Target, a plasmid stabilization protein from Comamonadaceae: MRKIRLTEAAQKDLERVVEFLATRSPQAAARAQLALADQLEKIKENPTIYRPVPSMPRQREAVLAFGSYGYVIRYLFDSDSDMVYVLRVWHQLEDRE

Starting design, an antibody Fv: VH: QVQLQESGPGLVKPSETLSLTCTVSGFSHDDEQVHWVRQAPGKGLEWLGVIDTERRYKYNTPFTSRLTISVDTSKNQFSLKLSSVTAADTAVYYCARAERAAFDHWGQGTLVTVSS VL: EIVLTQSPDFQSVTPKEKVTITCRASQSVSNLVHWYQQKPDQSPKLLIKHASTLESGIPSRFSGSGSGTDFTLTINSLEAEDAATYYCQQSNSPPYTFGQGTKLEIK

Backbone model:
Amino acid sequence: MRKIRLTEAAQKDLERVVEFLATRSPQAAARAQLALADQLEKIKENPTIYRPVPSMPRQREAVLAFGSYGYVIRYLFDSDSDMVYVLRVWHQLEDRE
Amino acid sequence: QVQLQESGPGLVKPSETLSLTCTVSGFSHDDEQVHWVRQAPGKGLEWLGVIDTERRYKYNTPFTSRLTISVDTSKNQFSLKLSSVTAADTAVYYCARAERAAFDHWGQGTLVTVSS
Amino acid sequence: EIVLTQSPDFQSVTPKEKVTITCRASQSVSNLVHWYQQKPDQSPKLLIKHASTLESGIPSRFSGSGSGTDFTLTINSLEAEDAATYYCQQSNSPPYTFGQGTKLEIK
Repeated sequence: MRKIRLTEAAQKDLERVVEFLATRSPQAAARAQLALADQLEKIKENPTIYRPVPSMPRQREAVLAFGSYGYVIRYLFDSDSDMVYVLRVWHQLEDRE
Repeated sequence: QVQLQESGPGLVKPSETLSLTCTVSGFSHDDEQVHWVRQAPGKGLEWLGVIDTERRYKYNTPFTSRLTISVDTSKNQFSLKLSSVTAADTAVYYCARAERAAFDHWGQGTLVTVSS
Repeated sequence: EIVLTQSPDFQSVTPKEKVTITCRASQSVSNLVHWYQQKPDQSPKLLIKHASTLESGIPSRFSGSGSGTDFTLTINSLEAEDAATYYCQQSNSPPYTFGQGTKLEIK
């Protein structure tokens, strides 16, 4: 059975992006949490349908459209272990390092 | 009800700065972004960039050196400046709101002509 | 950047017939493709979002399909008011890009 695991960085990223919304709209933050969780489940179900990162061939990015903007979920799929590792989550307009 | 309206001068001289304002109303807490799109006469649509109310932004690559998009949240106004304009910048300029990344509301557009 | 290529560039069509417009992306865009109708001197109007979801207020003769790189807009019984230019647009990756447009005329 395929499993999905969040890295410590991804967990902190999720907290950051949801907290940003919560200071503006608790209702939007709740909807964003549900949408992000649903997107993680979609990645777990079909980890190979999302765009590969060109410079990091085992990594992919899924885009979640939400409100007027979106979130980018970067993950790694290890086909040998059948594991999905969620590496980062960004708001679409954030600096990515 | 979401509404967007562009305003600004219709004529700009070459090498000067094009300056436009988008006045918005009816935005919810989730509606924190405005996108700018232009269309040269008889041509297709070209995305210019986006800014949110926290002033995070992205610009289309060819415009990174000339484009400035800004916001004044107290006035519900988003602004666009494009410096060093040429005849190639003659276009109808739109501001637009996205819902789940689809542009569901557009301003009426404003034609800007760059003429020497 | 992701290039969207529409086909055909132009089509002249008899009323009540079925019209199909295609949009091909140079890279996968998941289902993040949207379709717009634009009449002369008007702003674009959203028809279909997320490949297949009909926007509120749009007639049911419009439909969309596809995912990944290949997308289709269908008008199942063309009406005279459907004469316009149609654009696909991707929102998977900035810069957001539009197809070159398909101009649809009525015979």

The site spans target F20 and R24 on a helix, V63, A65, Y69 and H91 on strands, and loops carrying R51, G67, S68, Q92 and L93. All structures and binding outcomes here come from computation, and none has been measured experimentally. Binder residues are labelled heavy or light, and residues with neither label belong to the target. Numbering is sequential along each chain, with no antibody scheme applied. Each variant is made from, and compared with, the best design so far, called the working design.

Light Y96W replaces a CDR-L3 tyrosine that hydrogen-bonds to Q92. Modelling the substitution suggests better binding to the target. The tryptophan gives up that bond and lies against Y69, as heavy H35 and heavy V50 now also do, while heavy R100 leaves A65. Fuller burial of the Y69 ring may outweigh the lost bond. The substitution is carried forward.

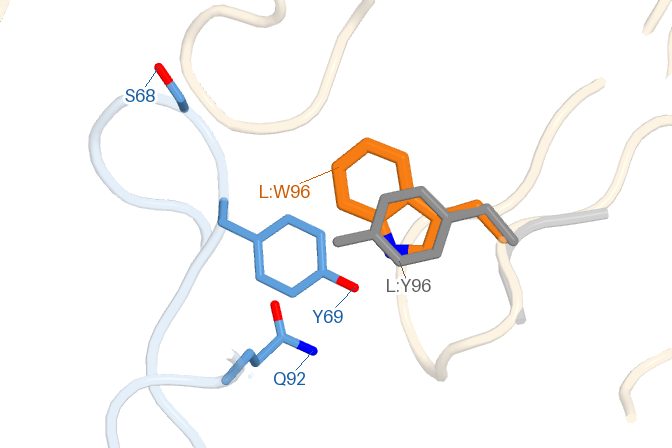
Light Y96W near S68, Y69 and Q92, with the old side chain gray, the new one orange and target residues blue. Each close-up shows one of several predicted models, with close polar atoms joined by dashes; the text counts only contacts that most of the models share.

Heavy K58L changes a CDR-H2 lysine that rests against L93. Set against the working design, this variant is predicted to bind far more weakly. It cannot be placed reliably on the target, so there are no new contacts to read. Leucine looks like a natural partner for L93, but the reach or charge of lysine may matter more.

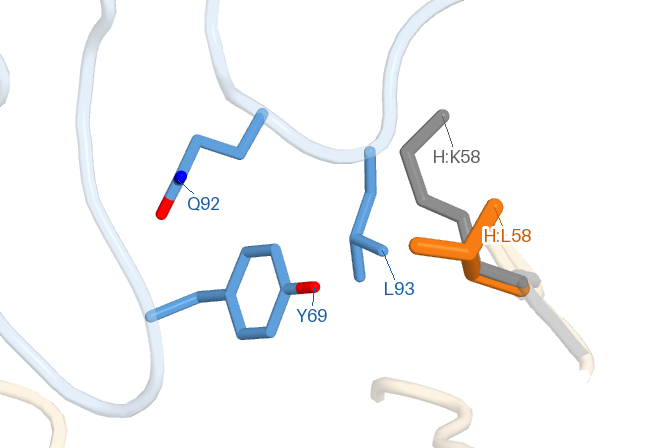
Heavy K58L overlaid on the earlier design's pose, with Y69, Q92 and L93.

Heavy H35V and heavy E54I replace a histidine touching Y69 and a glutamate that lies across F20 and R24, forming a salt bridge with the latter. The computed outcome is a much looser binder, with no dependable binding geometry. Two polar side chains become branched hydrocarbons at once, and this variant cannot separate their effects.

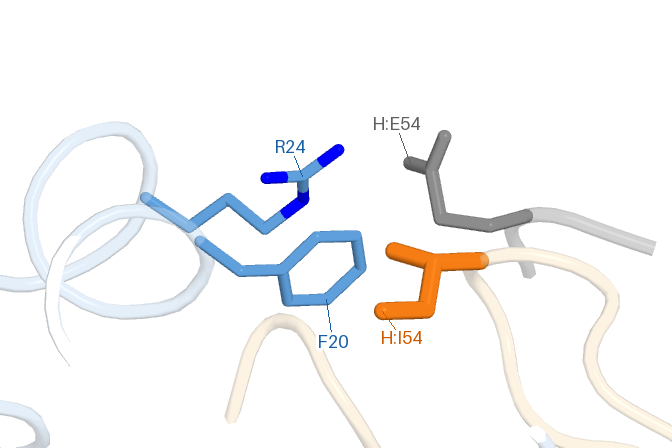
Heavy E54I superimposed on the earlier design's pose, beside F20 and R24.

Heavy R56N shortens a CDR-H2 arginine in contact with F20, H91 and L93. After the substitution, predicted affinity is far lower, and the arrangement of the complex becomes uncertain. Asparagine is probably too short to span the helix and the H91 to L93 stretch, and it also lacks the charge.

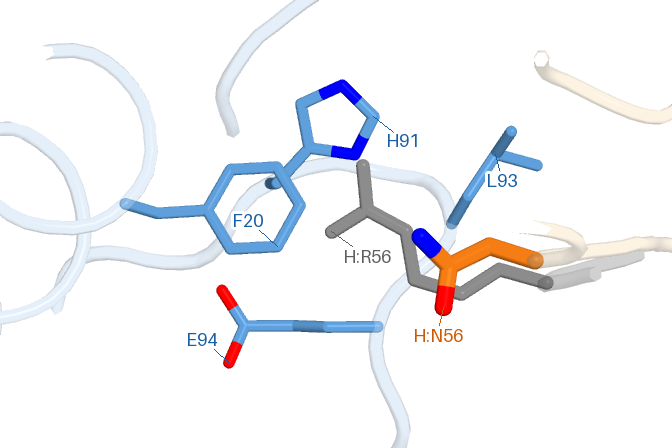
Heavy R56N on the earlier design's pose, with F20, H91, L93 and E94.

Heavy Y57N, heavy R100Y and light S91R come together. The tyrosine grazes L93, the arginine shares a backbone hydrogen bond with G67, and the serine brushes V63 and Q92. This binder is a far weaker predicted hit than the working design. No trustworthy complex emerges, so contacts cannot say which substitution is responsible.

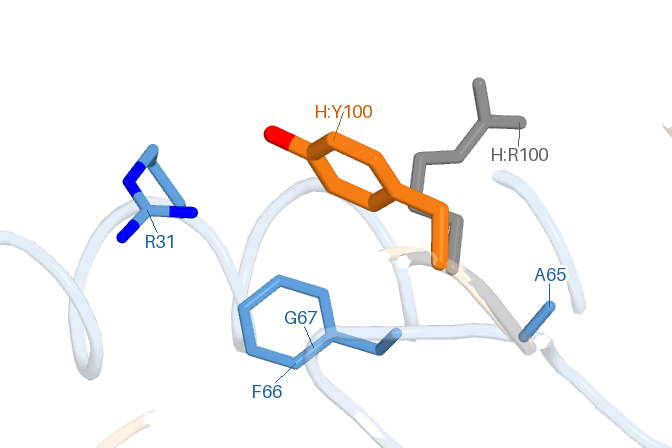
Heavy R100Y overlaid on the earlier design's pose, near R31, A65, F66 and G67.

Light S30Q and light P94F alter a CDR-L1 serine with no consistent target contact and a CDR-L3 proline against Y69. In the model, the pair appears to leave the binder better at binding the target. The glutamine reaches Y50 and V63 and hydrogen-bonds to the V63 backbone, while the phenylalanine covers Q92 and L93. Heavy D31 takes over contact with Y69 from heavy H35 and heavy V50. Both larger side chains plausibly fill unused space, though their shares are unknown. Both join the working design.

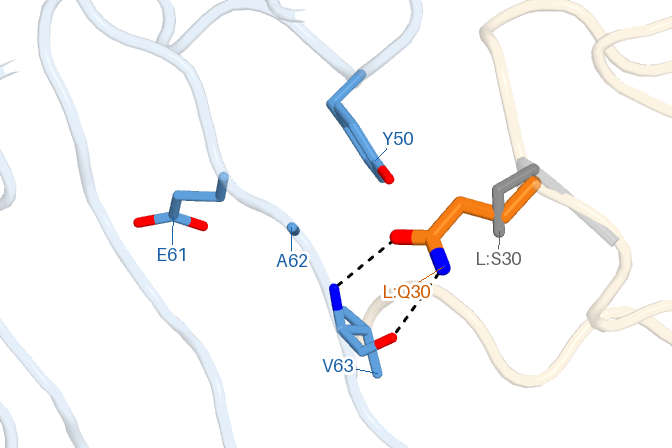
Light S30Q with Y50, E61, A62 and V63.

Light S93F and light F94S swap neighbours, a serine hydrogen-bonded to R51 and the phenylalanine on Q92 and L93. The calculation suggests much poorer binding. The relocated ring leans on R51 without the hydrogen bond, and the new serine only skims Y69. Heavy D31 and heavy Q33 also lose their bonds to S68. The order of polar and aromatic side chains in this loop seems to matter.

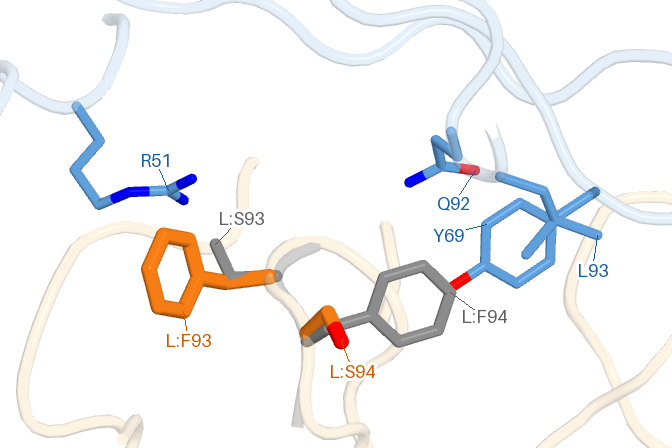
Light S93F and light F94S among R51, Y69, Q92 and L93.

Heavy D31M, heavy K58W and heavy E99N replace an aspartate contacting S68 and Y69, the lysine on L93 and a glutamate against G67. Compared with the working design, the variant is expected to bind far more weakly. Methionine meets F20, L21 and Y69, but the tryptophan and asparagine hardly engage the target, and light Q30 loses V63. Removing the lysine is a reasonable suspect given heavy K58L, though it is not isolated here.

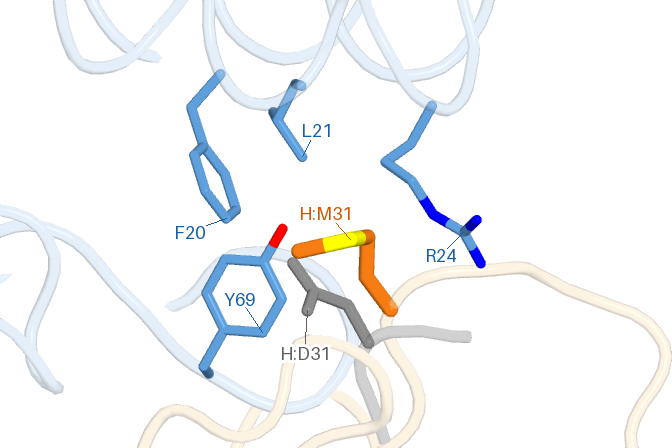
Heavy D31M with F20, L21, R24 and Y69.

Heavy D31V changes only that CDR-H1 aspartate, which touches Y69 and bonds to S68 through its backbone. The predicted outcome is a binder on par with the working design. Valine keeps both contacts, presumably because neither needs a carboxylate. The working design retains aspartate.

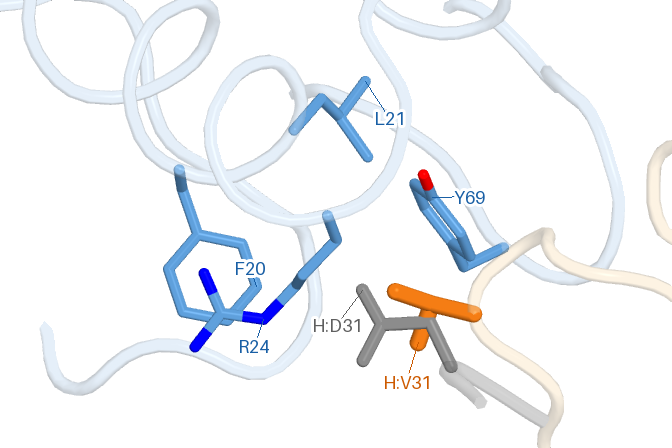
Heavy D31V beside F20, L21, R24 and Y69.

Heavy R100N replaces the CDR-H3 arginine that lies against G67 and pairs with it backbone to backbone. With this change, computed affinity is lower. Asparagine preserves the backbone bond and trades the packing for a further hydrogen bond to the G67 backbone. That bond may not repay the loss of arginine's long, charged side chain.

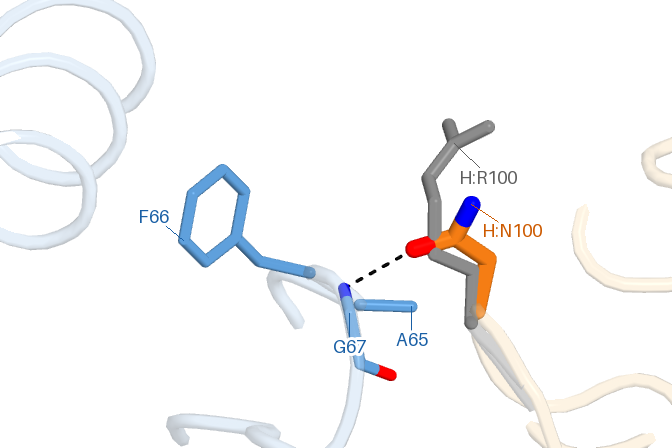
Heavy R100N near A65, F66 and G67.

Heavy E54W and light N92F put aromatic rings in place of the glutamate on F20 and R24 and an asparagine in marginal contact with R51 and V63. The resulting binder is modelled as a much weaker hit. Each ring settles against those same partners, but the R24 salt bridge disappears, along with hydrogen bonds from light S28 to I49 and light S93 to R51. The added bulk may displace the light chain loops, though neither ring can be singled out.

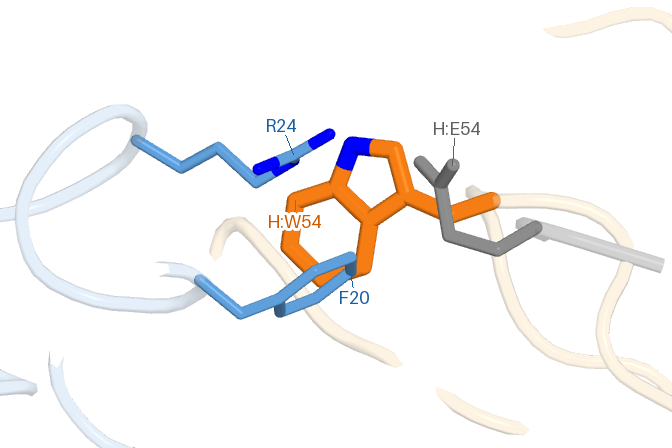
Heavy E54W with F20 and R24.

Light L32I exchanges a CDR-L1 leucine resting on V63 for its isomer. In the model, this appears to leave the binder worse at binding. Isoleucine still touches V63, so the contacts do not explain the drop. Branching closer to the backbone may simply fit less well.

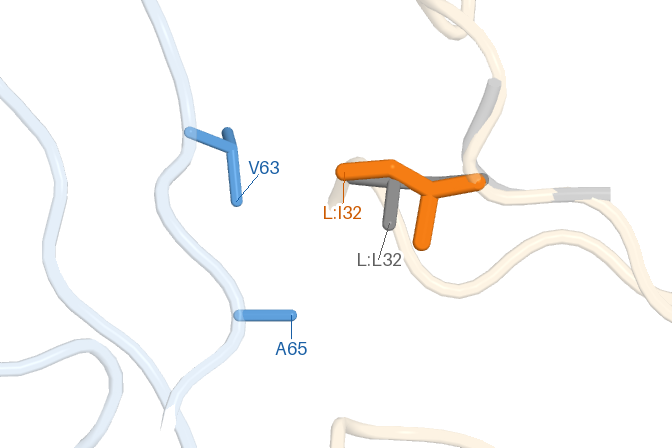
Light L32I beside V63 and A65.

Heavy E32Y, heavy K58M and light W96K change a glutamate at the edge of S68, the lysine on L93 and the tryptophan, which by now only brushes Q92. Modelling the set suggests far poorer binding, and yields no well-defined complex. The result fits the other replacements of heavy K58, although the new tyrosine or the new charge in CDR-L3 could also contribute.

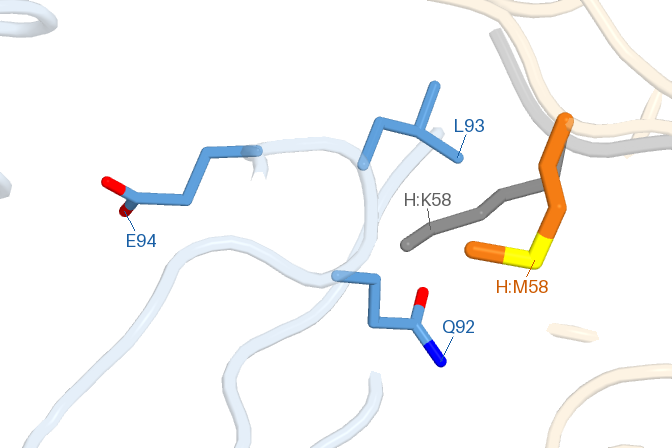
Heavy K58M superimposed on the earlier design's pose, with Q92, L93 and E94.

Heavy R55G, heavy A98S and heavy A101L replace an arginine with no lasting target contact and two CDR-H3 alanines, the first just reaching S68 and the second A65 and G67. Against the working design, the variant is predicted to bind more tightly. Serine hydrogen-bonds to the S68 backbone, leucine nestles against A65, Y69 and G70, and glycine stays clear of the target. Heavy Q33 loses its bond to S68, and heavy E99 leaves G67. The small A65 and G70 plausibly leave room for a larger hydrophobic partner, but no single substitution can take the credit. All three are carried forward.

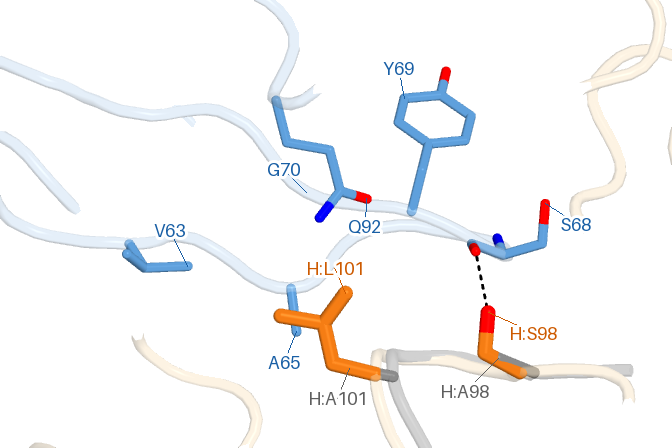
Heavy A101L and heavy A98S with V63, A65, S68, Y69, G70 and Q92.

Heavy D31W, light N92E and light S93D alter the aspartate bonded to S68, the asparagine near R51 and V63, and the serine bonded to R51. The computed outcome is a far looser binder. Tryptophan spreads over R24, S25, A28 and Y69, and both new acids form salt bridges with R51, light D93 also with R96. However, light S28 loses its bond to I49, and light Q30 leaves V63. The new salt bridges may be poor compensation for that CDR-L1 grip.

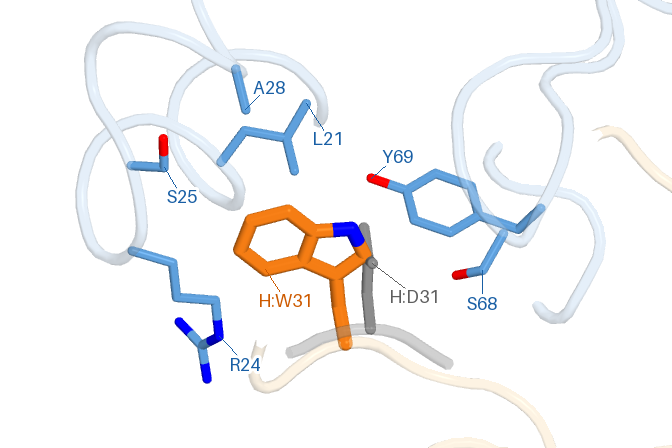
Heavy D31W among L21, R24, S25, A28, S68 and Y69.

Heavy E54V removes the glutamate that touches F20 and pairs with R24. Afterwards, predicted affinity is about the same. Valine keeps F20 and loses R24, while heavy R56 gains a hydrogen bond to H91. The salt bridge therefore looks dispensable, and its loss alone is unlikely to explain the variants containing heavy E54I or heavy E54W. Glutamate stays in the working design.

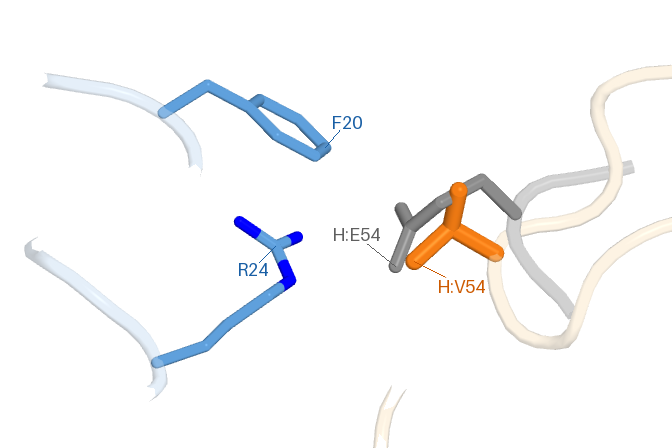
Heavy E54V next to F20 and R24.

Light N92Y enlarges the asparagine that skims R51 and V63. This binder is a weaker predicted hit than the working design. Tyrosine presses on both residues and hydrogen-bonds to the E61 backbone, and light Q27 gains a bond to R51. These gains do not account for the result, though every variant with a larger residue here fares worse.

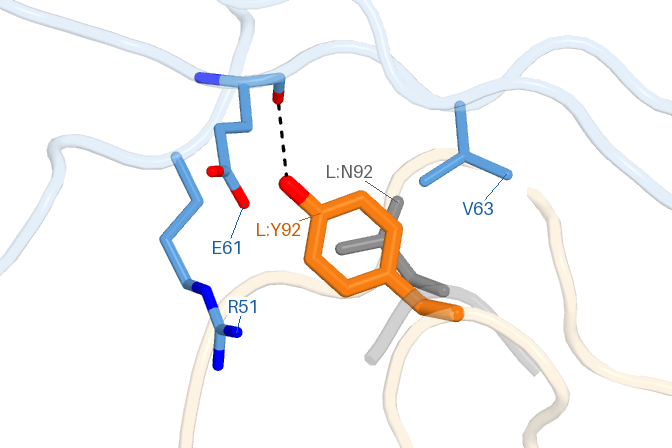
Light N92Y with R51, E61 and V63.

Heavy H29F, heavy L101V and light S28E change a histidine without a regular target partner, the leucine on A65, Y69 and G70, and a serine bonded to the I49 backbone. In the model, they appear to leave the binder worse at binding. Phenylalanine finds no partner either, valine retains only Y69, and glutamate lies along I49, Y50 and R51 without the hydrogen bond. Either the shorter hydrophobic side chain or the missing bond could be responsible.

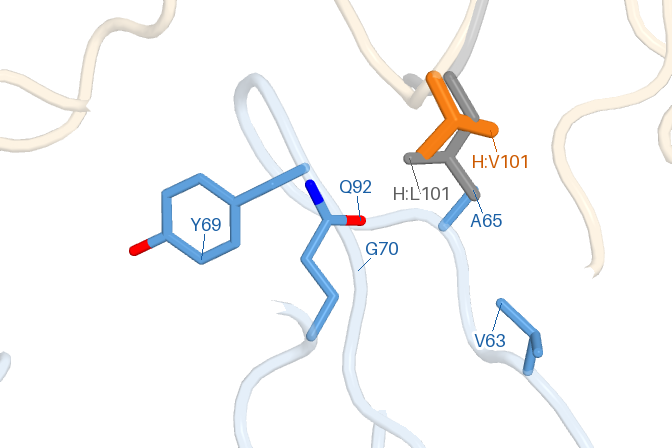
Heavy L101V near V63, A65, Y69, G70 and Q92.

The best design overall carries light S30Q, light P94F, light Y96W, heavy R55G, heavy A98S and heavy A101L. It is predicted to bind far better than the start, and its interface is modelled with confidence.

Its sequence: VH: QVQLQESGPGLVKPSETLSLTCTVSGFSHDDEQVHWVRQAPGKGLEWLGVIDTEGRYKYNTPFTSRLTISVDTSKNQFSLKLSSVTAADTAVYYCARSERLAFDHWGQGTLVTVSS VL: EIVLTQSPDFQSVTPKEKVTITCRASQSVQNLVHWYQQKPDQSPKLLIKHASTLESGIPSRFSGSGSGTDFTLTINSLEAEDAATYYCQQSNSFPWTFGQGTKLEIK

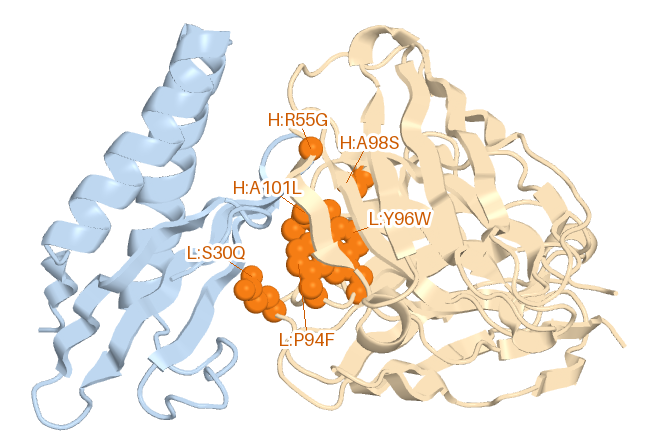
The whole final complex, with the target pale blue, the binder pale orange and side chains that differ from the start as orange spheres.

The predictions favor a binder that surrounds L93, using heavy Q33, heavy D52, heavy R56, heavy K58 and an aromatic ring at light 94. The long basic side chains at heavy 56 and heavy 58 have the clearest support, since a lone substitution at either sharply lowers predicted binding. Along the strands, leucine is favored at light 32 against V63 and, on evidence from combined substitutions, at heavy 101 against A65, Y69 and G70. Tryptophan is preferred to tyrosine at light 96, although its direct contact later fades.

The favored design also hydrogen-bonds to the target backbone, through serine at light 28 to I49, glutamine at light 30 to V63, serine at heavy 98 to S68, and the main chain of heavy R100 to G67. A small polar residue at light 93 serves R51, while heavy 31 and heavy 54 each tolerate valine. The predictions argue against enlarging light 92, shortening heavy R100 to asparagine, and adding rings or salt bridges at the expense of the CDR-L1 hydrogen bonds.